# Side-chain replacements in a minibinder against a DnaJ C-terminal domain protein

The target is a bacterial chaperone DnaJ C-terminal domain-containing protein, and the sequence used may represent a single domain of it.

Target sequence: MRMARHPDLRVEGSDLVADLEVAPWEAVLGASVSVRTLEGEVMLKIPSGSVGGKKLRLRGQGLPREDGGRGDLYAVLQVQVPAQVDSGERKLWEEISQKSRWQPRGRS

The target site spans strands and loops. It combines nonpolar residues (Leu9, Val11, Leu38, Leu63, Pro64) with charged ones (Arg5, Asp8, Glu39, Glu66, Arg70).

Starting binder, 88 residues: SEKERLLRRMRREERRFLKEVKAMKPYGVNPEEKRRRLKTAMKVIEELEEPEAMFRLLMKLLKVYRKQLREAKRRARRAARGGGGKKQ

Predicted starting complex, target first:
């Protein structure tokens, strides 16, 4: 079931820009996700190590141009975290918290 | 409400466009393909929360689709003027 969120679909010339919500594990590990376009659903590969704000291009999924080509759709990754988790998943988040050396508010 | 009014306008524009597509059948336009494309796009557009953005996107899309119909008509007319009769 999709969360009720305002889809931010913008038109830039012949290109379209949309937000794509992804799970943290999809961004860290990589995933293939289905994206709804104006022409139907297409699969988008999210590379491992993707960060929020990254733009992924779906070539040819924008608006048709006058000269017969097509613009692109850019999916802007929006990493989302669950507001509630069961006890099993909570343990996994606790393990990540204890073992990770990543510093989100520090610079490398 | 404003969203309901714009949805009604959107449905009127959808119907108008589909009538235009049917009239273009003699020029080689596939009406069922254009109907499916528009219905797919409409499902996405109708999910936008802002009614003005919803309507603007539809009108931009229809502008592009109508241009494609005009191009198809021009191509068919050029082929007919060239005297290129294909007997099939």
């Amino acid at each position: 079931m999709r969360m009720a969120r305002h889809p931010d679909l913008r038109v830039e010339g012949s290109d379209l820009v949309a937000d794509l919500e992804v799970a943290p594990w999809e961004a860290v590990l990589g995933a293939s996700v289905s994206v709804r376009t104006l022409e139907g659903e297409v699969m988008l590969k999210i590379p491992s190590g993707s960060v929020g704000g990254k733009k992924l291009r779906l070539r040819g999924q924008g608006l048709p141009r006058e000269d017969g080509g097509r613009g692109d759709l850019y999916a802007v990754l929006q990493v989302q975290v669950p507001a509630q988790v069961d006890s099993g998943e909570r343990k996994l988040w606790e393990e990540i918290s204890q073992k990770s050396r990543w510093q989100p508010r520090g610079r490398s | 409400s404003e969203k309901e009014r714009l949805l009604r306008r959107m449905r009127r524009e959808e119907r108008r466009f589909l009538k235009e597509v049917k009239a273009m059948k003699p020029y080689g336009v596939n009406p069922e393909e254009k109907r499916r494309r528009l219905k797919t796009a409409m499902k996405v557009i109708e999910e936008l929360e802002e009614p003005e953005a919803m309507f603007r996107l539809l009108m931009k899309l229809l502008k592009v689709y109508r241009k494609q119909l005009r191009e198809a008509k021009r191509r068919a007319r050029r082929a007919a003027r060239g005297g290129g009769g294909k007997k099939q």

All structures and changes in binding described here are computational predictions, not experimental observations. Each step makes replacements in the current lead, the best binder so far, and is compared with it. The first lead is the starting design, which has no reliable placement on the target.

## 1. Val44 to Asp and Val64 to Phe

Binder Val44 lies in helix 2 and Val64 in helix 3, neither with assignable contacts. The variant is inferior by the score and is set aside. It also lacks a dependable pose, so contacts cannot explain the result.

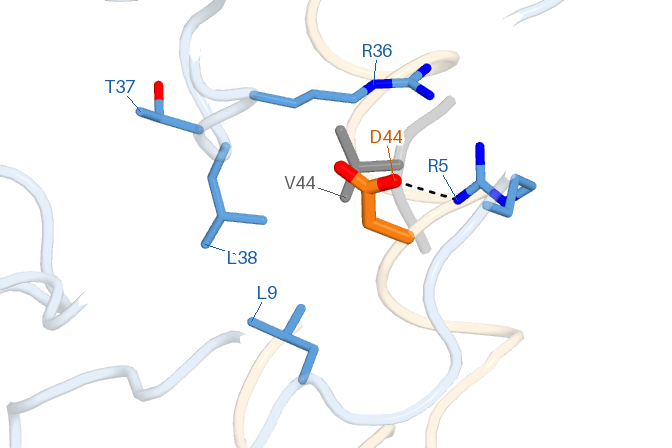
Val44 to Asp near target Arg5, Leu9 and Leu38, with the old side chain gray, the new one orange and target residues blue. The close-ups each come from a single predicted structure, whose polar contacts are dashed; the discussion ignores those that don't recur across predictions.

## 2. Ala41 to Trp and Glu49 to Ser

Binder Ala41, in helix 2, gains a large ring, while Glu49, in the following loop, loses its charge. Neither has known partners. By the score, this pair is inferior, and the placement remains uncertain.

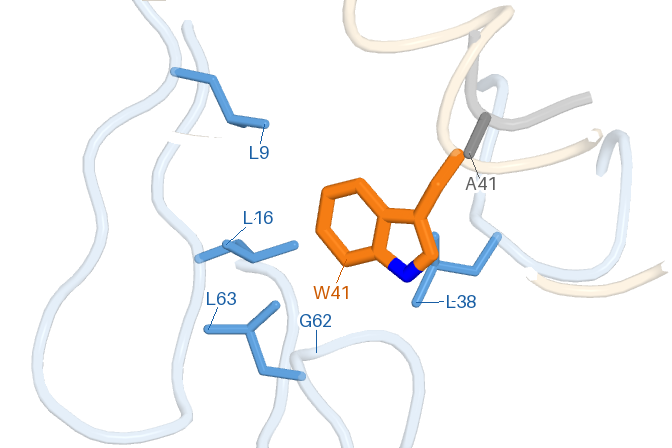
Ala41 to Trp beside target Leu9, Leu16, Leu38 and Leu63.

## 3. Ala41 to Met and Glu49 to Asn

The same positions receive a flexible nonpolar chain and a neutral amide. The result is again inferior to the start, with no trustworthy interface to interpret.

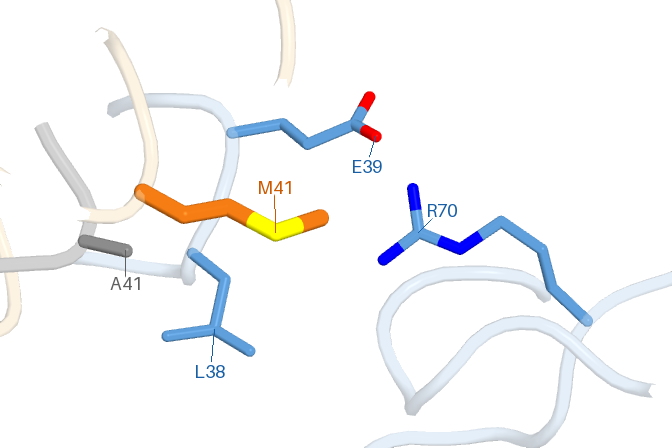
Ala41 to Met with target Leu38, Glu39 and Arg70.

## 4. Arg37 to Leu and Ala41 to Trp

Both replacements make binder helix 2 more hydrophobic at positions whose contacts are undefined. The score rates the variant inferior. Its position on the target stays unresolved, as does the cause.

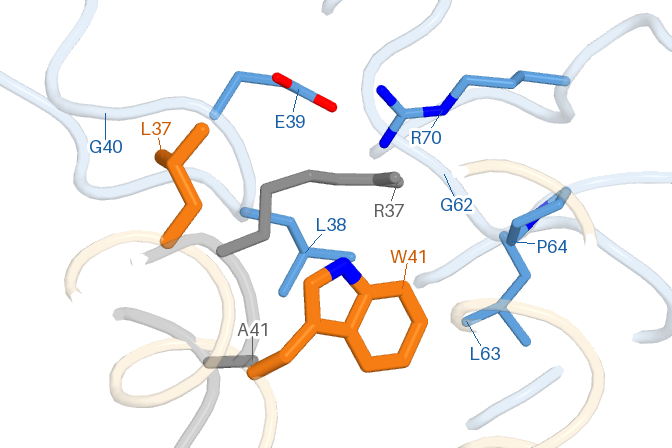
Arg37 to Leu and Ala41 to Trp near target Leu38, Glu39, Pro64 and Arg70.

## 5. Val44 to Ala and Lys67 to Arg

Binder Val44 is shortened, and Lys67 in helix 3 exchanges one positive group for another. Neither has established contacts. The variant is about equal by the score and still has no settled pose, so the start remains the current lead.

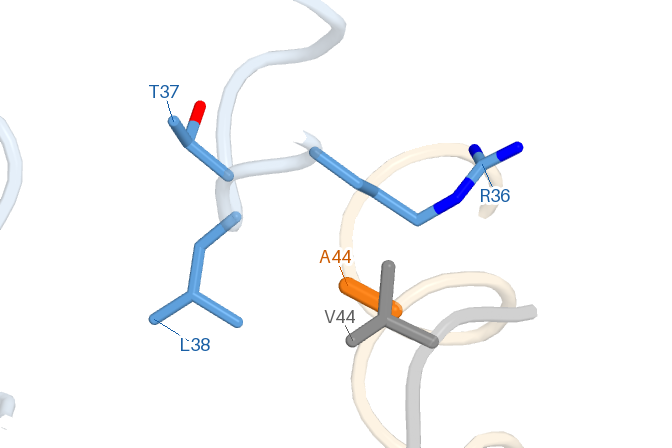
Val44 to Ala beside target Arg36, Thr37 and Leu38.

## 6. Leu61 to Ile and Glu71 to Arg

In binder helix 3, where partners are still unassigned, one replacement moves a side-chain branch and the other reverses a charge. The variant is far superior by the score and becomes the current lead.

A defined pose now appears. Binder Ile61 rests against target Leu63 and Pro64, while Arg71 only grazes target Glu66. Isoleucine may fit the nonpolar patch better, and the reversal may relieve repulsion from that glutamate, but their contributions cannot be separated.

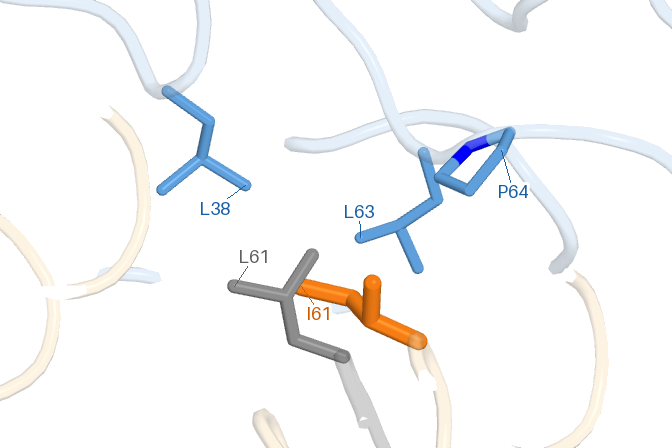
Leu61 to Ile with target Leu38, Leu63 and Pro64.

## 7. Ala41 to Thr and Leu48 to Ala

Binder Ala41 touches target Leu38, and their backbones share a hydrogen bond. Leu48, in the binder loop, lies against target His6 and Leu9. The score is essentially unchanged, and neither replacement is kept.

Thr41 adds a hydrogen bond to the target Leu38 backbone, whereas Ala48 has no lasting contact. Binder Val44 and Leu57 gain packing with target Arg36 and Leu38, respectively. The gains and losses may cancel.

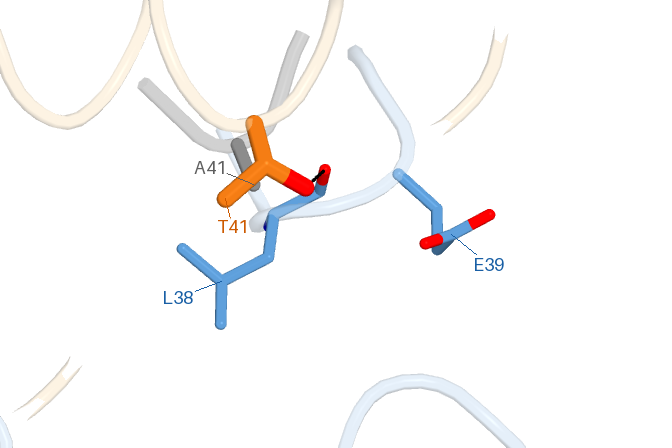
Ala41 to Thr beside target Leu38 and Glu39.

## 8. Arg37 to Lys and Leu57 to Arg

Binder Arg37 forms a salt bridge with target Glu39, close to the like charge of target Arg70. Leu57, in helix 3, brushes target Leu9, Val11 and Leu63. This variant is far inferior by the score and cannot be placed reliably. A charge facing nonpolar residues is plausibly costly, and the shorter lysine may also bridge less well.

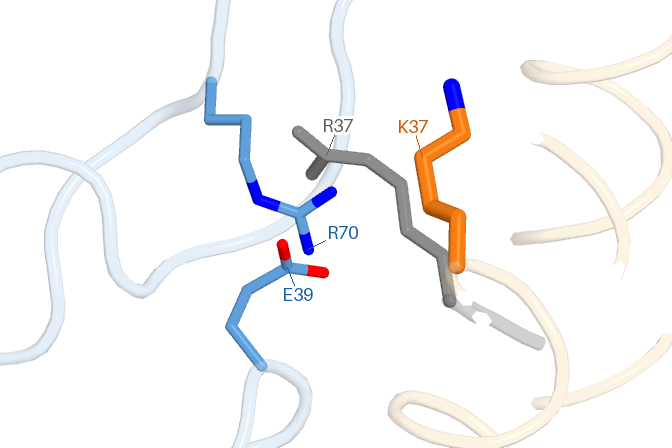
Arg37 to Lys, overlaid on the earlier design's pose, near target Glu39 and Arg70.

## 9. Ala53 to Asn

Binder Ala53, early in helix 3, makes no consistent contact with the target. The replacement is superior by the score and is carried forward.

Asn53 hydrogen-bonds to the backbone of target Leu9. The binder's Glu50 gains a backbone hydrogen bond to target Asp8, although its Glu49 now approaches that same negative residue. As the only replacement, Asn53 accounts for the gain, probably because its amide reaches a polar partner that a methyl group cannot.

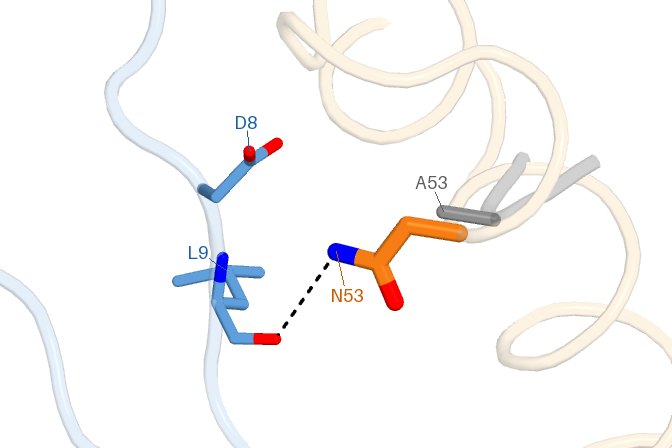
Ala53 to Asn with target Asp8 and Leu9.

## 10. Arg37 to Gly and Val64 to Arg

Binder Arg37 pairs with target Glu39, and Val64 sits against target Pro64 and Arg65. By the score, the variant is greatly inferior, and its pose becomes uncertain. Glycine cannot make the salt bridge and tends to loosen helices, while the new arginine may be repelled by target Arg65. Either could be responsible.

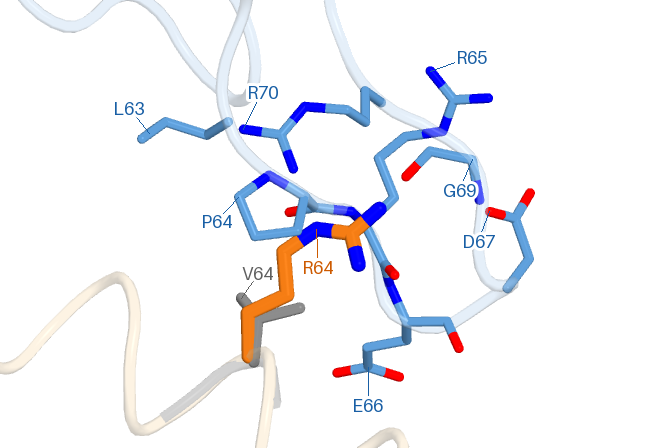
Val64 to Arg, superposed on the earlier design's pose, near target Pro64, Arg65, Glu66 and Arg70.

## 11. Val44 to Ile and Lys67 to Ala

Binder Val44 contacts target His6 and Leu38, while Lys67 lies along target Glu66 and forms a salt bridge with it. The pair proves far inferior by the score, leaving no dependable placement. Losing the salt bridge is a plausible cause, though crowding by isoleucine is also possible.

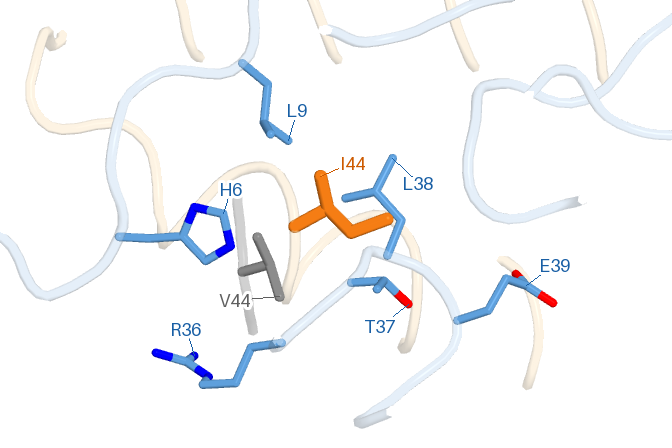
Val44 to Ile, overlaid on the earlier design's pose, with target His6, Leu9 and Leu38.

## 12. Ala41 to Trp and Val44 to Tyr

Aromatic rings replace two small binder residues that touch target Leu38, with Val44 also meeting target His6. The score places this variant far below the current lead.

Trp41 reaches target Leu38, Glu39, Pro64 and Arg70, and Tyr44 covers target Leu9 and Arg36 through Leu38. However, the backbone hydrogen bond at binder position 41 disappears, and the binder loop loses contacts with target His6 and Asp8. The added bulk seems to displace the binder from useful interactions.

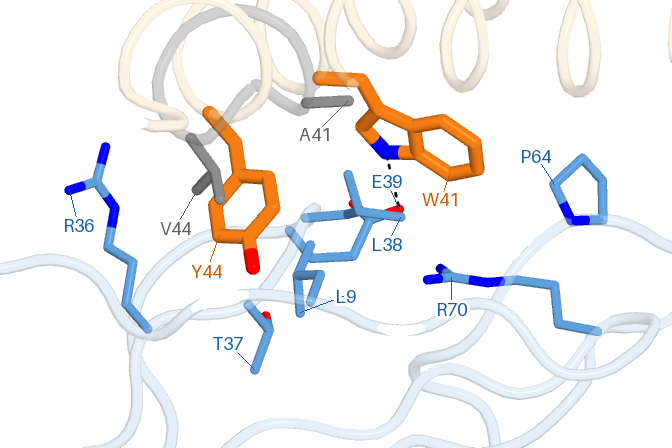
Val44 to Tyr and Ala41 to Trp among target Leu9, Arg36, Leu38, Glu39 and Pro64.

## 13. Ala41 to Ser and Glu50 to Asn

Binder Ala41 is bonded backbone to backbone with target Leu38. Glu50, in the loop, makes a backbone hydrogen bond to target Asp8 but also puts a negative charge against it. The variant is superior by the score, and both replacements enter the current lead.

Ser41 keeps alanine's contacts and adds a hydrogen bond to the target Leu38 backbone. Asn50 retains the bond to target Asp8 without the repulsion. Binder Glu49 now engages target His6 and Pro7, and Asn53 bonds to target Asp8, although Leu57 leaves target Leu63. Either replacement, or both, may supply the benefit.

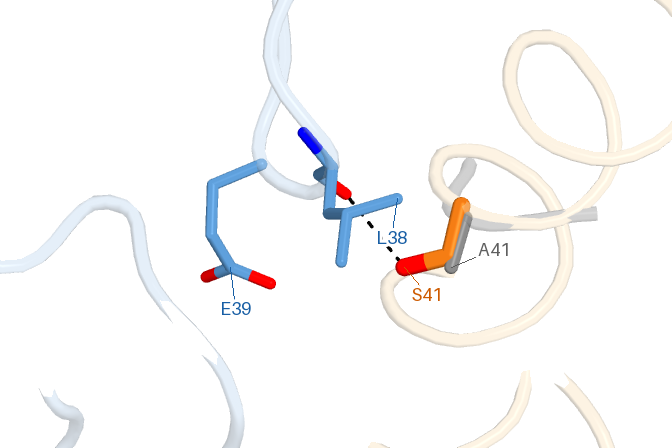
Ala41 to Ser beside target Leu38 and Glu39.

## 14. Ser41 to Trp and Leu57 to Trp

Binder Ser41 hydrogen-bonds to target Leu38, and Leu57 rests on target Leu9. The double tryptophan variant is far inferior by the score.

Both rings find nonpolar partners, including target Leu38 and Leu63. Yet the serine's hydrogen bonds vanish, along with the salt bridge from binder Arg37 to target Glu39. Broader packing apparently does not repay those losses.

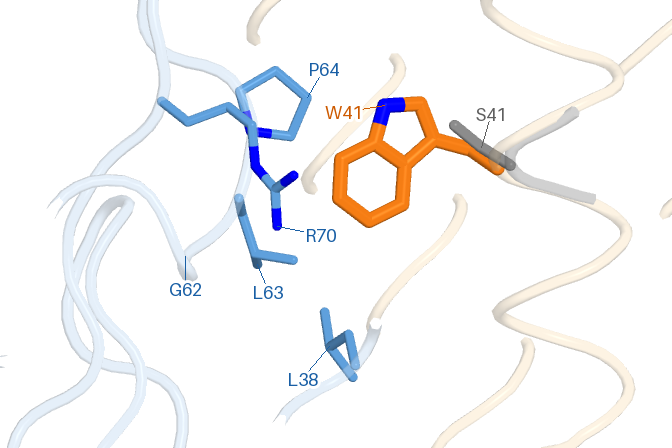
Ser41 to Trp, with the old binder laid onto the new pose, near target Leu38, Leu63, Pro64 and Arg70.

## 15. Ser41 to Val

Binder Ser41, bonded to the backbone of target Leu38, is the only residue changed. Valine is far inferior by the score, and the pose is no longer reliable. Similarly shaped threonine is tolerated in step 7, albeit alongside another replacement, which suggests that this position accepts more bulk than alanine only when it can bond to that backbone.

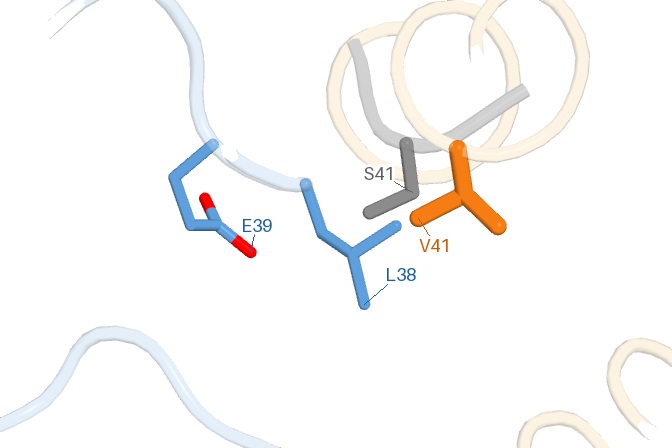
Ser41 to Val with target Leu38 and Glu39.

## 16. Asn50 to His and Ile61 to Arg

Binder Asn50 makes a backbone hydrogen bond to target Asp8, and Ile61 covers target Leu63 and Pro64. The score marks the variant as greatly inferior.

His50 has no stable partner. Arg61 still touches target Pro64 but gives up target Leu63 and forms a salt bridge with target Glu39. Despite some new contacts elsewhere, binder Ser41 loses its backbone bond with target Leu38, and Val44 separates from target His6 and Leu38. The new charge pair may come at the price of shifting helix 2, although His50 could contribute.

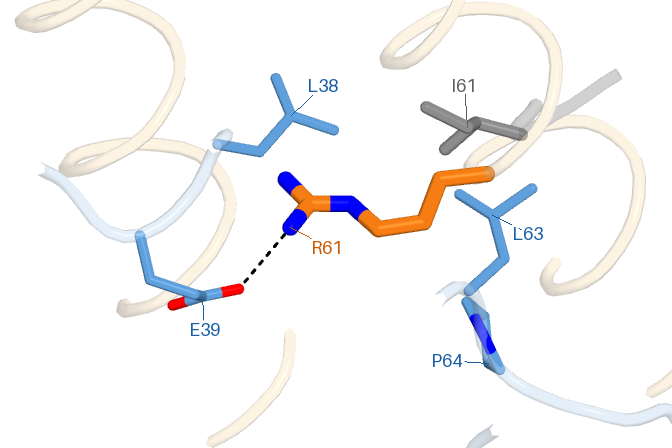
Ile61 to Arg among target Leu38, Glu39, Leu63 and Pro64.

## 17. Arg37 to Lys and Leu57 to Phe

Binder Arg37 bridges to target Glu39, while Leu57 contacts target Leu9. Each replacement preserves chemical class. The variant is far inferior by the score and has no well-defined pose. Lysine may not reproduce arginine's geometry, or phenylalanine may be too large, but neither is tested alone.

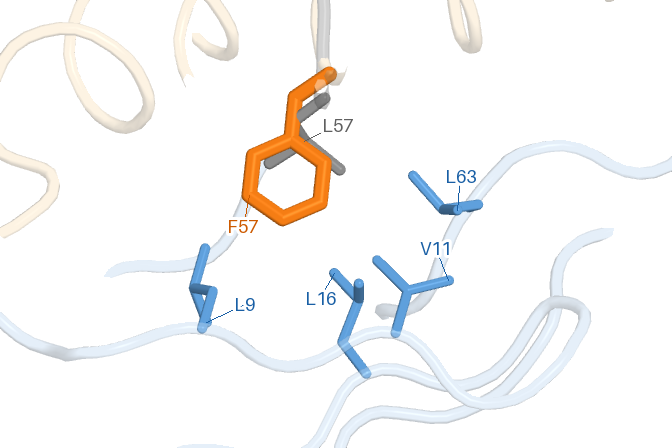
Leu57 to Phe near target Leu9, Val11, Leu16 and Leu63.

## Final design

The best design is that of step 13, which carries Ala41 to Ser, Glu50 to Asn, Ala53 to Asn, Leu61 to Ile and Glu71 to Arg. It is far superior to the start by the score, and its interface is predicted with confidence.

Final sequence: SEKERLLRRMRREERRFLKEVKAMKPYGVNPEEKRRRLKTSMKVIEELENPENMFRLLMKILKVYRKQLRRAKRRARRAARGGGGKKQ

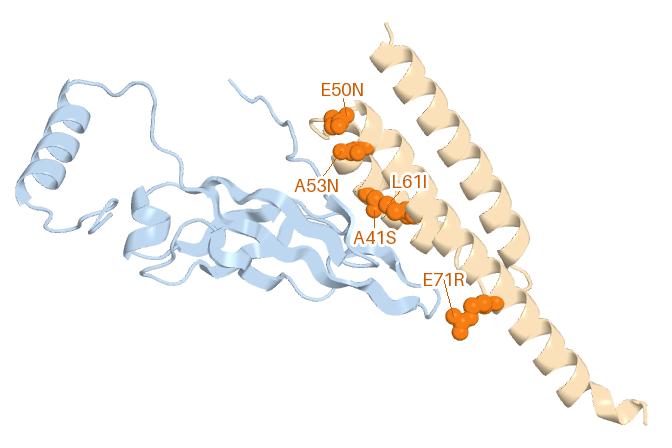
The whole final complex, with the target pale blue, the binder pale orange and side chains that differ from the start as orange spheres.

## What the predictions favor

The predictions favor compact polar residues where the binder meets the target's loops: serine at binder position 41 against the backbone of target Leu38, and asparagines at 50 and 53 beside target Asp8. Of the retained replacements, only Asn53 is shown to help on its own.

Medium-sized aliphatic side chains carry much of the modelled packing. Binder Val44 and Ile45 meet target Leu38, binder Leu48 and Leu57 meet target Leu9, and binder Ile61 and Val64 cover target Leu63 through Arg65. Positive residues at binder positions 37 and 67 pair with target Glu39 and Glu66, respectively. Every variant lacking Arg37 is inferior, though each contains a second replacement.

The clearest thing to avoid is a nonpolar side chain larger than alanine at binder position 41. Paired replacements also argue against large residues at 44 and 57, and against arginine at 57, 61 or 64. On this target, added contacts are not predicted to help when they cost the backbone hydrogen bond with its Leu38.